# A minibinder for an agmatine deiminase family protein

The target is an agmatine deiminase family protein from Sphingobacteriaceae.

Target sequence: MYYHFMISISSYFNNRYQILFQEIKKQICIQEIPNTKDIWVRDFMPIRNSKGKWILFKYFPKYLQNPKFHHLISDNQTICKDLGIEYEYVDIIMDGGSVVYKNDLYFVSERVFTDNPKLSKEKITEILKEKLATENLHFLPAMEKDFTGHLDGVLYIIDDNRILINDGQDEYTENLKVRLKDLGFTIEFLPYNPCQNKTYQSARGIYINFIETDSKILLPIFKLPEDEMAMKKLEKVFPNKEICPIDCNDLAKEGGLLHCISWD

Its binding site combines aromatic and aliphatic patches with several charged side chains. The starting binder is a helical protein of 83 residues.

Starting binder: MESLFERFLDRFDELIEEEEDEKARDWLEVERNRFQSYYENLLEDTGGDDDAIDEDFVEERYAGNPKSLAFLINVFEAFGDLR

In silico complex, binder last:
């Protein structure tokens, strides 16, 4: 039975990361998702449209499209049915981590256009506005060397007016800042230290991939000087929530963090 | 004796040297650096025990991460003559 006030994490994650799972469980109520092929439940579970309906997209990531890897693809429709989750299916390839949203505001990775080459950009936009029940839909570029194209490591919506982004010193960060300001948002910066990550197989230093509940933020930390800075920034941005640090050095080696392994 | 992963890195270097197209060579260098990063993680996980790092260990280590597993399986297949 699915409970909307609980954070969902795969049973697979509990089996692989038992100590980390228990550290998370000390802070929040968890319900487990059984029968997944991987730990990245954010990517294959549904997202909510602006009317509160679950919308389930096709989970068919490019790196698994060769038939020899199809057995590694989590069957998101069967998983949702077994959990008793009612959803509307949309035949567009789009990972849940490629969408960052709150209320009627949706940011979607431009990767959706290249992942669905049989549909025009205009058609994809039309379908997403209809199914997400919103006109407040914006497409953002993926980081050049991030082959997943996910936005949940890039930005977070604080409220109707404020967007939190990584405090990066690169052209992508500057362009994202300009784009969001042009859309009318105020930008807040979260510490960000990916300096040892030559590629995207390590998520170390990416603090923005946190779990938020009504009362808490579970913040990944890495034994870096930026840990304390990120804690203080989030205490200021979310003054009514407890900021709970969770050491994610081992999980970071998998290329994702707390938001990526969780669903709500 | 040169380990399996070291032989694979040597093969990447050979392919990069032979590749005439600049974009293809740049892509090969990104792929080589990605592979080297996995090797460094596996060495850390095994305490530097290169002999413990075989295909079964790698497949078990990355079983819950299909992105990493698919990449590594593709490398193992592409360089299967070195195994």
């Amino acid at each position: 039975m699915y409970y909307h006030f609980m954070i969902s994490i795969s049973s697979y994650f509990n089996n692989r990361y038992q100590i980390l799972f228990q550290e998370i469980k000390k802070q929040i109520c968890i319900q487990e998702i059984p029968n997944t092929k991987d730990i990245w439940v954010r990517d294959f579970m549904p997202i909510r449209n602006s009317k509160g309906k679950w919308i389930l997209f096709k989970y068919f990531p490019k790196y698994l499209q060769n038939p020899k890897f199809h057995h590694l693809i989590s069957d998101n429709q069967t998983i949702c049915k077994d959990l008793g989750i009612e959803y509307e299916y949309v035949d567009i390839i789009m990972d849940g981590g490629s969408v960052v949203y709150k209320n009627d505001l949706y940011f979607v990775s431009e990767r959706v256009f290249t992942d669905n080459p049989k549909l025009s950009k205009e058609k994809i936009t039309e379908i997403l506005k209809e199914k997400l029940a919103t006109e407040n839909l914006h497409f953002l570029p993926a980081m050049e060397k991030d082959f997943t194209g996910h936005l949940d490591g890039v930005l977070y919506i604080i409220d109707d007016n404020r967007i939190l982004i990584n405090d990066g010193q690169d052209e992508y960060t500057e362009n994202l800042k300009v784009r969001l300001k042009d859309l009318g948002f105020t930008i807040e910066f979260l510490p960000y230290n990916p300096c040892q990550n030559k590629t995207y197989q390590s998520a170390r230093g990416i603090y923005i991939n946190f779990i938020e509940t009504d009362s808490k933020i579970l913040l990944p930390i890495f034994k870096l000087p930026e840990d304390e800075m990120a804690m203080k920034k989030l205490e200021k941005v979310f003054p009514n929530k407890e900021i709970c640090p969770i050491d994610c050095n081992d999980l970071a080696k998998e290329g994702g963090l707390l938001h990526c392994i969780s669903w709500d | 004796m040169e380990s399996l992963f070291e032989r694979f890195l040597d093969r990447f270097d050979e392919l990069i040297e032979e590749e005439e197209d600049e974009k293809a060579r740049d892509w090969l260098e990104v792929e080589r650096n990605r592979f080297q990063s996995y090797y460094e993680n596996l060495l850390e996980d095994t305490g530097g025990d290169d002999d413990a790092i075989d295909e079964d260990f790698v497949e078990e280590r990355y079983a819950g991460n299909p992105k990493s597993l698919a990449f590594l399986i593709n490398v193992f297949e592409a360089f299967g003559d070195l195994r």

Binder helix 2 runs past target F147, Q201 and K253. Helix 3 and the following loop meet target Y12, R16, I39, W40 and E254, while helix 4 lies against target Y63, L64, K68, F69 and L72.

All structures and outcomes here are computed, and none has been tested experimentally. Each variant is made from, and compared with, the best design so far, called the working design. Mutations always refer to the binder.

## The flanking helices and the central loop

Variant 1 combines N33D and P66A. In helix 2, N33 only grazes target T199, while P66, at the start of helix 4, rests against target D38, L64 and L72. The variant ranks higher and becomes the working design.

A66 keeps the same partners, and D33 lies at the fringe of target K198 and T199. Binder K67 gains contact with target W40 and a hydrogen bond to the backbone of target G255, and binder A63 gains a backbone hydrogen bond to target R16. Removing proline may let the loop settle, or aspartate may suit the nearby lysine; the two effects cannot be separated here.

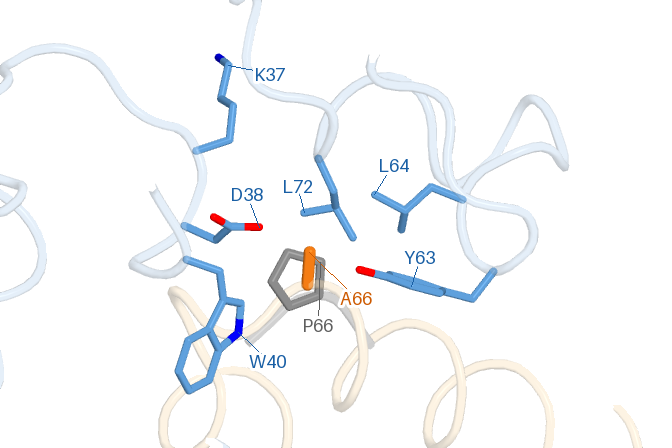
P66A, with the old side chain gray, the new one orange and target residues, including D38, L64 and L72, blue. Each close-up shows one of several predicted models, with close polar atoms joined by dashes; some don't hold up in repeat predictions, and the text doesn't count them.

Variant 2 carries D26E, R34F and G64F. D26 has no steady partner, and R34 lies against target F147, T199 and Q201, hydrogen bonding to the last. The backbone of G64 bonds to target Y12 and I39. The ranking is essentially unchanged, so the working design stays.

F64 keeps those backbone bonds and nestles among target Y12, R16, Y17, I39 and E254, while F34 touches target F147 and Q201 without the hydrogen bond. However, E26 sits near the like charge of target E144, binder D45 loses its salt bridge to target K253, and backbone bonds to target R16 disappear. Gains and losses may cancel.

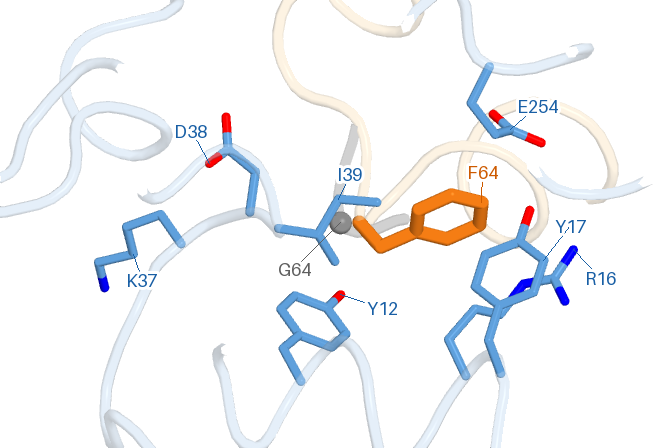
G64F beside target Y12, R16, Y17, I39 and E254.

Variant 3 introduces E60F, Y62M and A70L. E60 makes a backbone hydrogen bond to target R16, Y62 brushes target R16 and E254, and A70 sits against target Y63 and F69. This is a far poorer predicted binder, with no reliable placement on the target. Leucine may be too large at position 70, though the helix 3 mutations could also contribute.

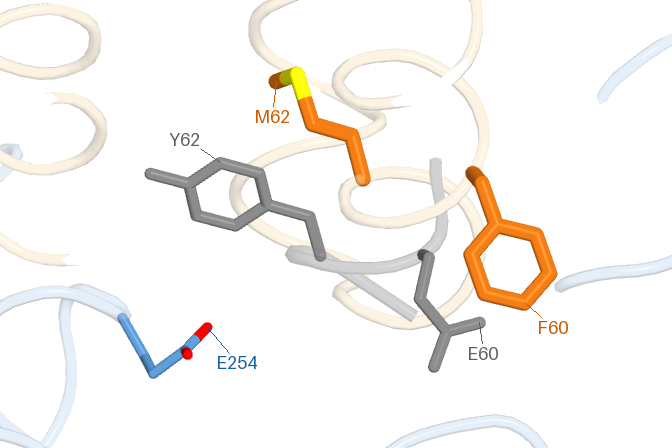
E60F and Y62M overlaid on the earlier design's pose, near target E254.

Variant 4 joins R34F and G64F with N74D. R34 and G64 have the contacts described above, and N74 hydrogen bonds to target K68 and touches target F69. The variant ranks far lower, and its position on the target is uncertain. Since variant 2 tolerates both phenylalanines, N74D is the likely cause. Despite the nearby lysine, a charge pressed against an aromatic ring may cost more to strip of water than a neutral amide does.

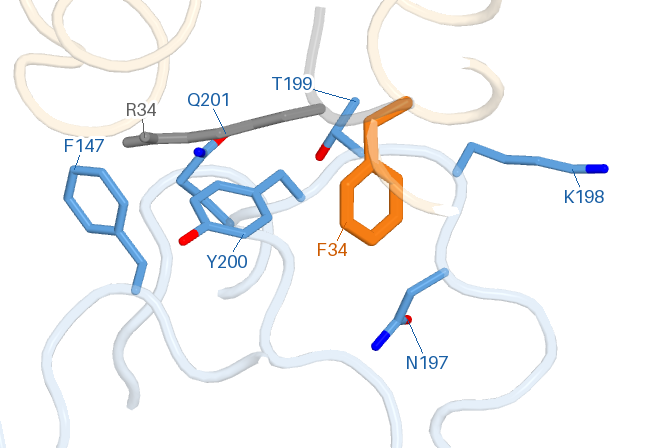
R34F beside target F147, T199 and Q201.

Variant 5 makes V30Q, S37T and S68Q. V30 leans on target K145 and S37 on target Q201, while S68 just reaches target Q201 and E254. It ranks far lower, and no dependable complex emerges. Each replacement is larger, so crowding is plausible, but no single mutation can be blamed.

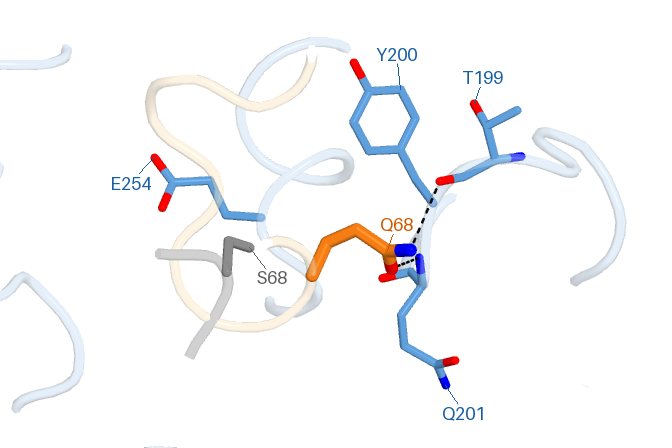
S68Q near target T199, Y200, Q201 and E254.

## The loop and its neighbors

Variant 6 pairs A63M with N65E. The backbone of A63 bonds to target R16, and N65 lies against target W40, hydrogen bonding to it and to both the side chain and backbone of target E254. The result is a far poorer predicted binder whose contacts cannot be assigned. Glutamate cannot donate hydrogen bonds as asparagine does and would face a like charge, which makes N65E the stronger suspect.

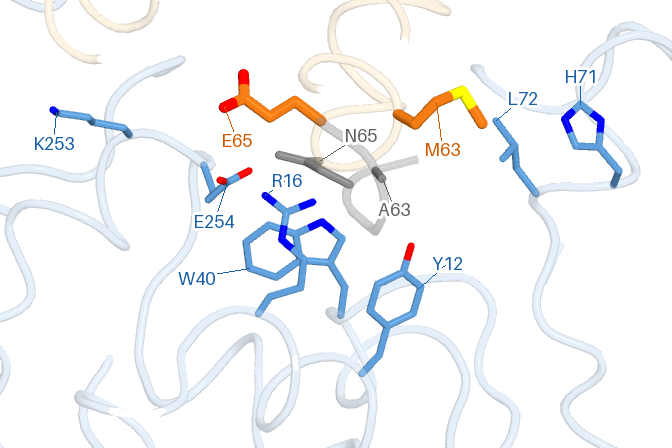
N65E and A63M overlaid on the earlier design's pose, with target Y12, R16, W40 and E254.

Variant 7 contains G64Y, I73L and E77K. G64 bonds through its backbone to target Y12 and I39, I73 touches target F69, and E77 forms a salt bridge with target K68. It ranks far lower and has no well-defined binding mode. The charge reversal probably turns attraction to target K68 into repulsion, although the other mutations may add to the loss.

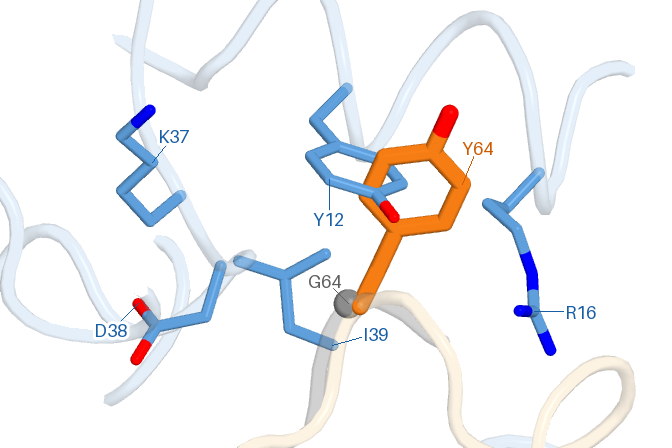
G64Y overlaid on the earlier design's pose, with target Y12, R16 and I39.

Variant 8 combines Y62E and A63Y. Y62 has only glancing contact with target R16 and E254, and A63 meets target R16 through its backbone. This variant ranks far below the working design and cannot be placed reliably. Those light contacts do not explain the loss; the mutations may disturb the shape of the loop.

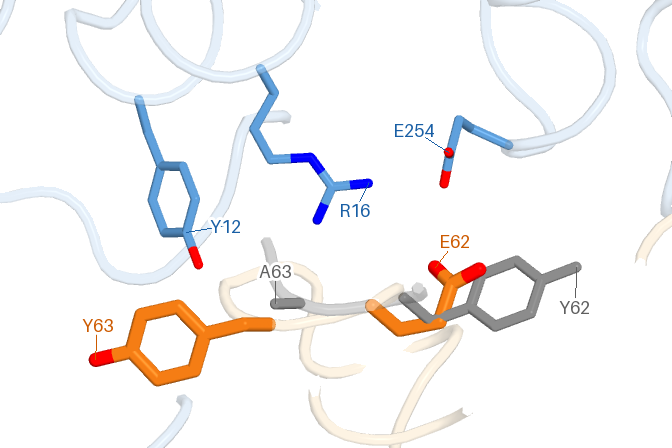
A63Y and Y62E overlaid on the earlier design's pose, with target Y12, R16 and E254.

Variant 9 carries G64L and A66G. G64 supplies backbone bonds to target Y12 and I39, and A66 fits against target D38, L64 and L72. It is a far poorer predicted binder, with unresolved contacts. Glycine at 66 would remove a methyl group from the interface and could loosen the start of helix 4, while leucine at 64 may fit less well than a flat ring.

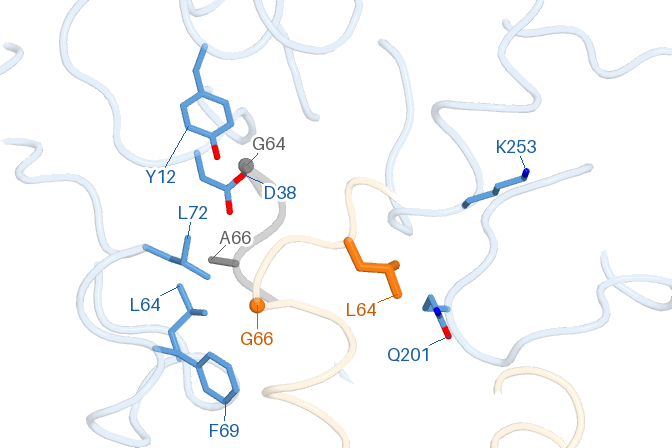
A66G and G64L with target Y12, D38, L64 and L72.

Variant 10 introduces R61W and A63K. Both original residues make backbone bonds to target R16, and R61, although close to that like charge, forms a salt bridge with target E254. The variant ranks far lower, leaving no trustworthy arrangement to inspect. Losing the bridge and placing lysine near target R16 are both plausible costs.

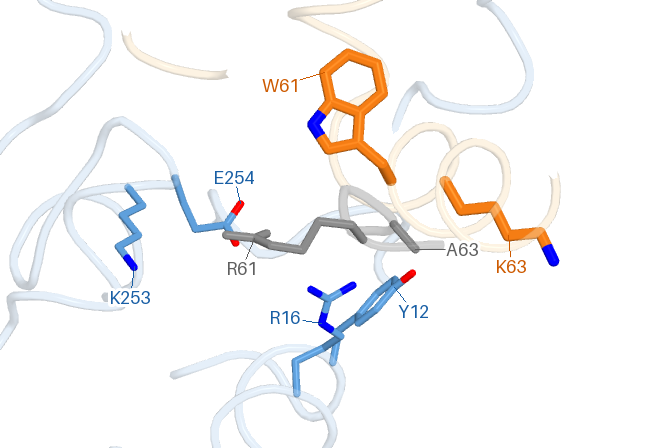
R61W and A63K overlaid on the earlier design's pose, with target R16 and E254.

## The helical faces and the aromatic patches

Variant 11 pairs R34I with A70L. R34 contacts target F147, T199 and Q201, and A70 faces target Y63 and F69. It ranks far lower and finds no clear position on the target. Sharing A70L with variant 3, it again suggests limited room at position 70, though R34I may also matter.

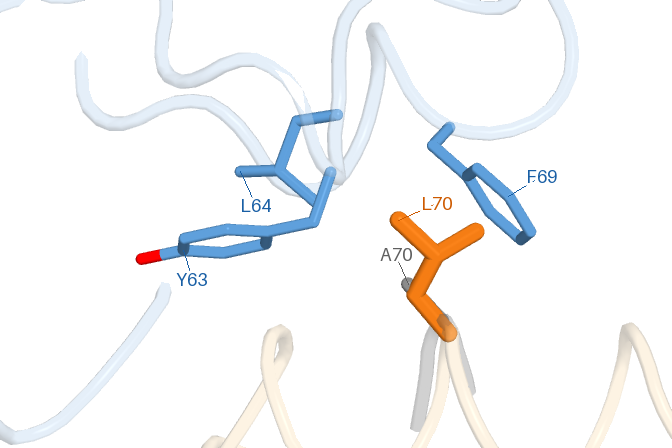
A70L overlaid on the earlier design's pose, with target Y63, L64 and F69.

Variant 12 makes D45K, R61N and Y62R. D45 forms a salt bridge with target K253 and R61 with target E254, while Y62 skims target R16 and E254. A far poorer predicted binder results, without a dependable complex. The likely cost is disrupted charge pairing, since both bridging residues are replaced and new positive charges would lie near target K253 and R16.

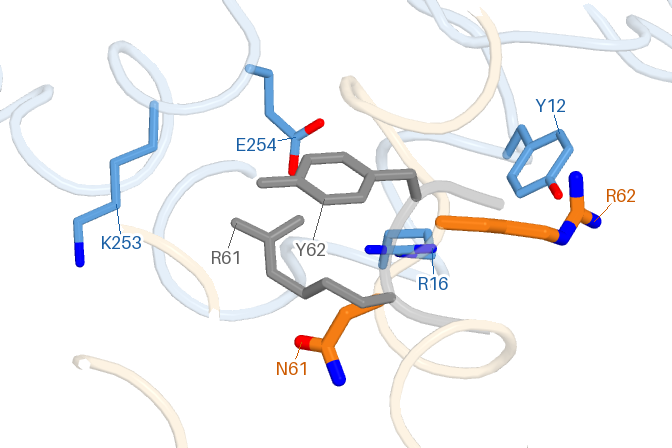
Y62R and R61N overlaid on the earlier design's pose, with target R16, K253 and E254.

Variant 13 contains D45E, A70L and E77A. D45 pairs with target K253 and E77 with target K68, and A70 touches target Y63 and F69. It ranks far lower, and its placement is uncertain. Every variant with A70L fares similarly, but none isolates it, and here the acid facing target K68 is also removed.

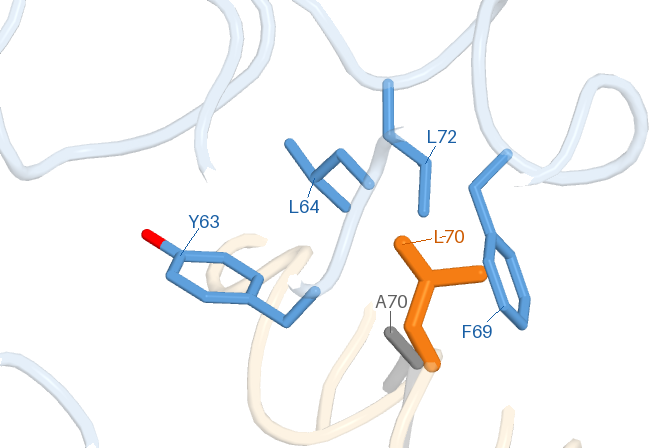
A70L overlaid on the earlier design's pose, with target Y63, L64, F69 and L72.

Variant 14 combines the reversion D33N with A70T. D33 grazes target K198 and T199, and A70 rests on target Y63 and F69. The variant ranks lower, so the working design is still variant 1.

T70 keeps target F69 but loses target Y63, and N33 grazes only target T199. Binder D45, A66 and K67 lose their contacts with target K253, L64 and G255, respectively. The branched threonine may nudge helix 4 out of place, although the reversion could share responsibility.

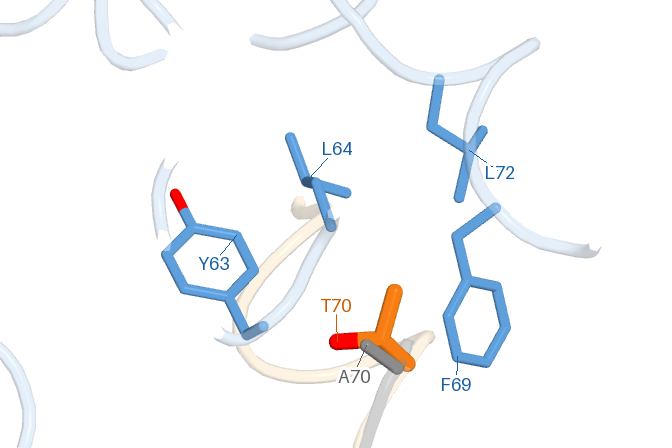
A70T beside target Y63, L64, F69 and L72.

Variant 15 carries R34F, G64F and E77D. R34 lies against target F147, T199 and Q201, G64 bonds to target Y12 and I39, and E77 both touches and forms a salt bridge with target K68. It is a better predicted binder and becomes the working design.

F34 keeps the arginine's neighbors, and binder W27 now also reaches target F147. F64 settles among target Y12, R16, Y17, I39 and E254, retaining the backbone bond to target I39, while binder A63 switches its backbone bond from target R16 to target Y12. D77 preserves the bridge to target K68, though the one from binder D45 to target K253 is lost. Variant 2 has the same phenylalanines without a gain, so the difference may come from the shorter acid at 77, the absence of D26E, or both.

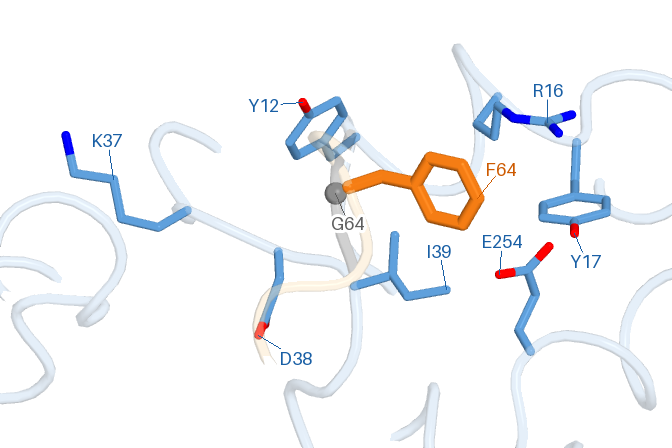
G64F among target Y12, R16, Y17, I39 and E254.

## The interface as a whole

Variant 15 is the best design overall. With N33D, R34F, G64F, P66A and E77D, it ranks far higher than the starting binder, and its interface is predicted with confidence.

Final binder: MESLFERFLDRFDELIEEEEDEKARDWLEVERDFFQSYYENLLEDTGGDDDAIDEDFVEERYAFNAKSLAFLINVFDAFGDLR

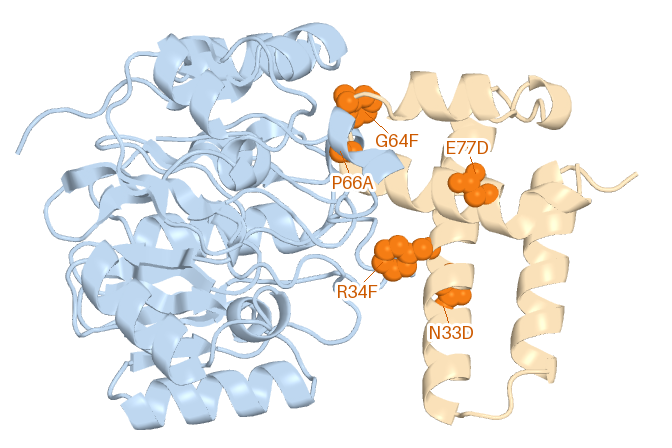
The final complex, with the target pale blue, the binder pale orange and side chains that differ from the start as orange spheres.

The predictions favor a binder anchored by its loop and helix 4. In the loop, A63 and F64 make backbone bonds to target Y12 and I39, the F64 ring covers the patch around target Y12 and Y17, and the N65 amide links target W40 and E254. Along helix 4, they favor alanine at 66 and 70, a hydrophobic residue at 73 against target F69, and a neutral amide at 74 and an acid at 77 facing target K68. Binder W27, F34 and F71 gather aromatic rings around target F147, while binder E44 and R61 complement the charges of target K253 and E254.

The predictions disfavor variants with extra bulk at 63 or 70, glycine at 66, negative charge at 65 or 74, or loss of the salt bridges at 61 and 77. Because these mutations all come in combinations, each preference remains an inference.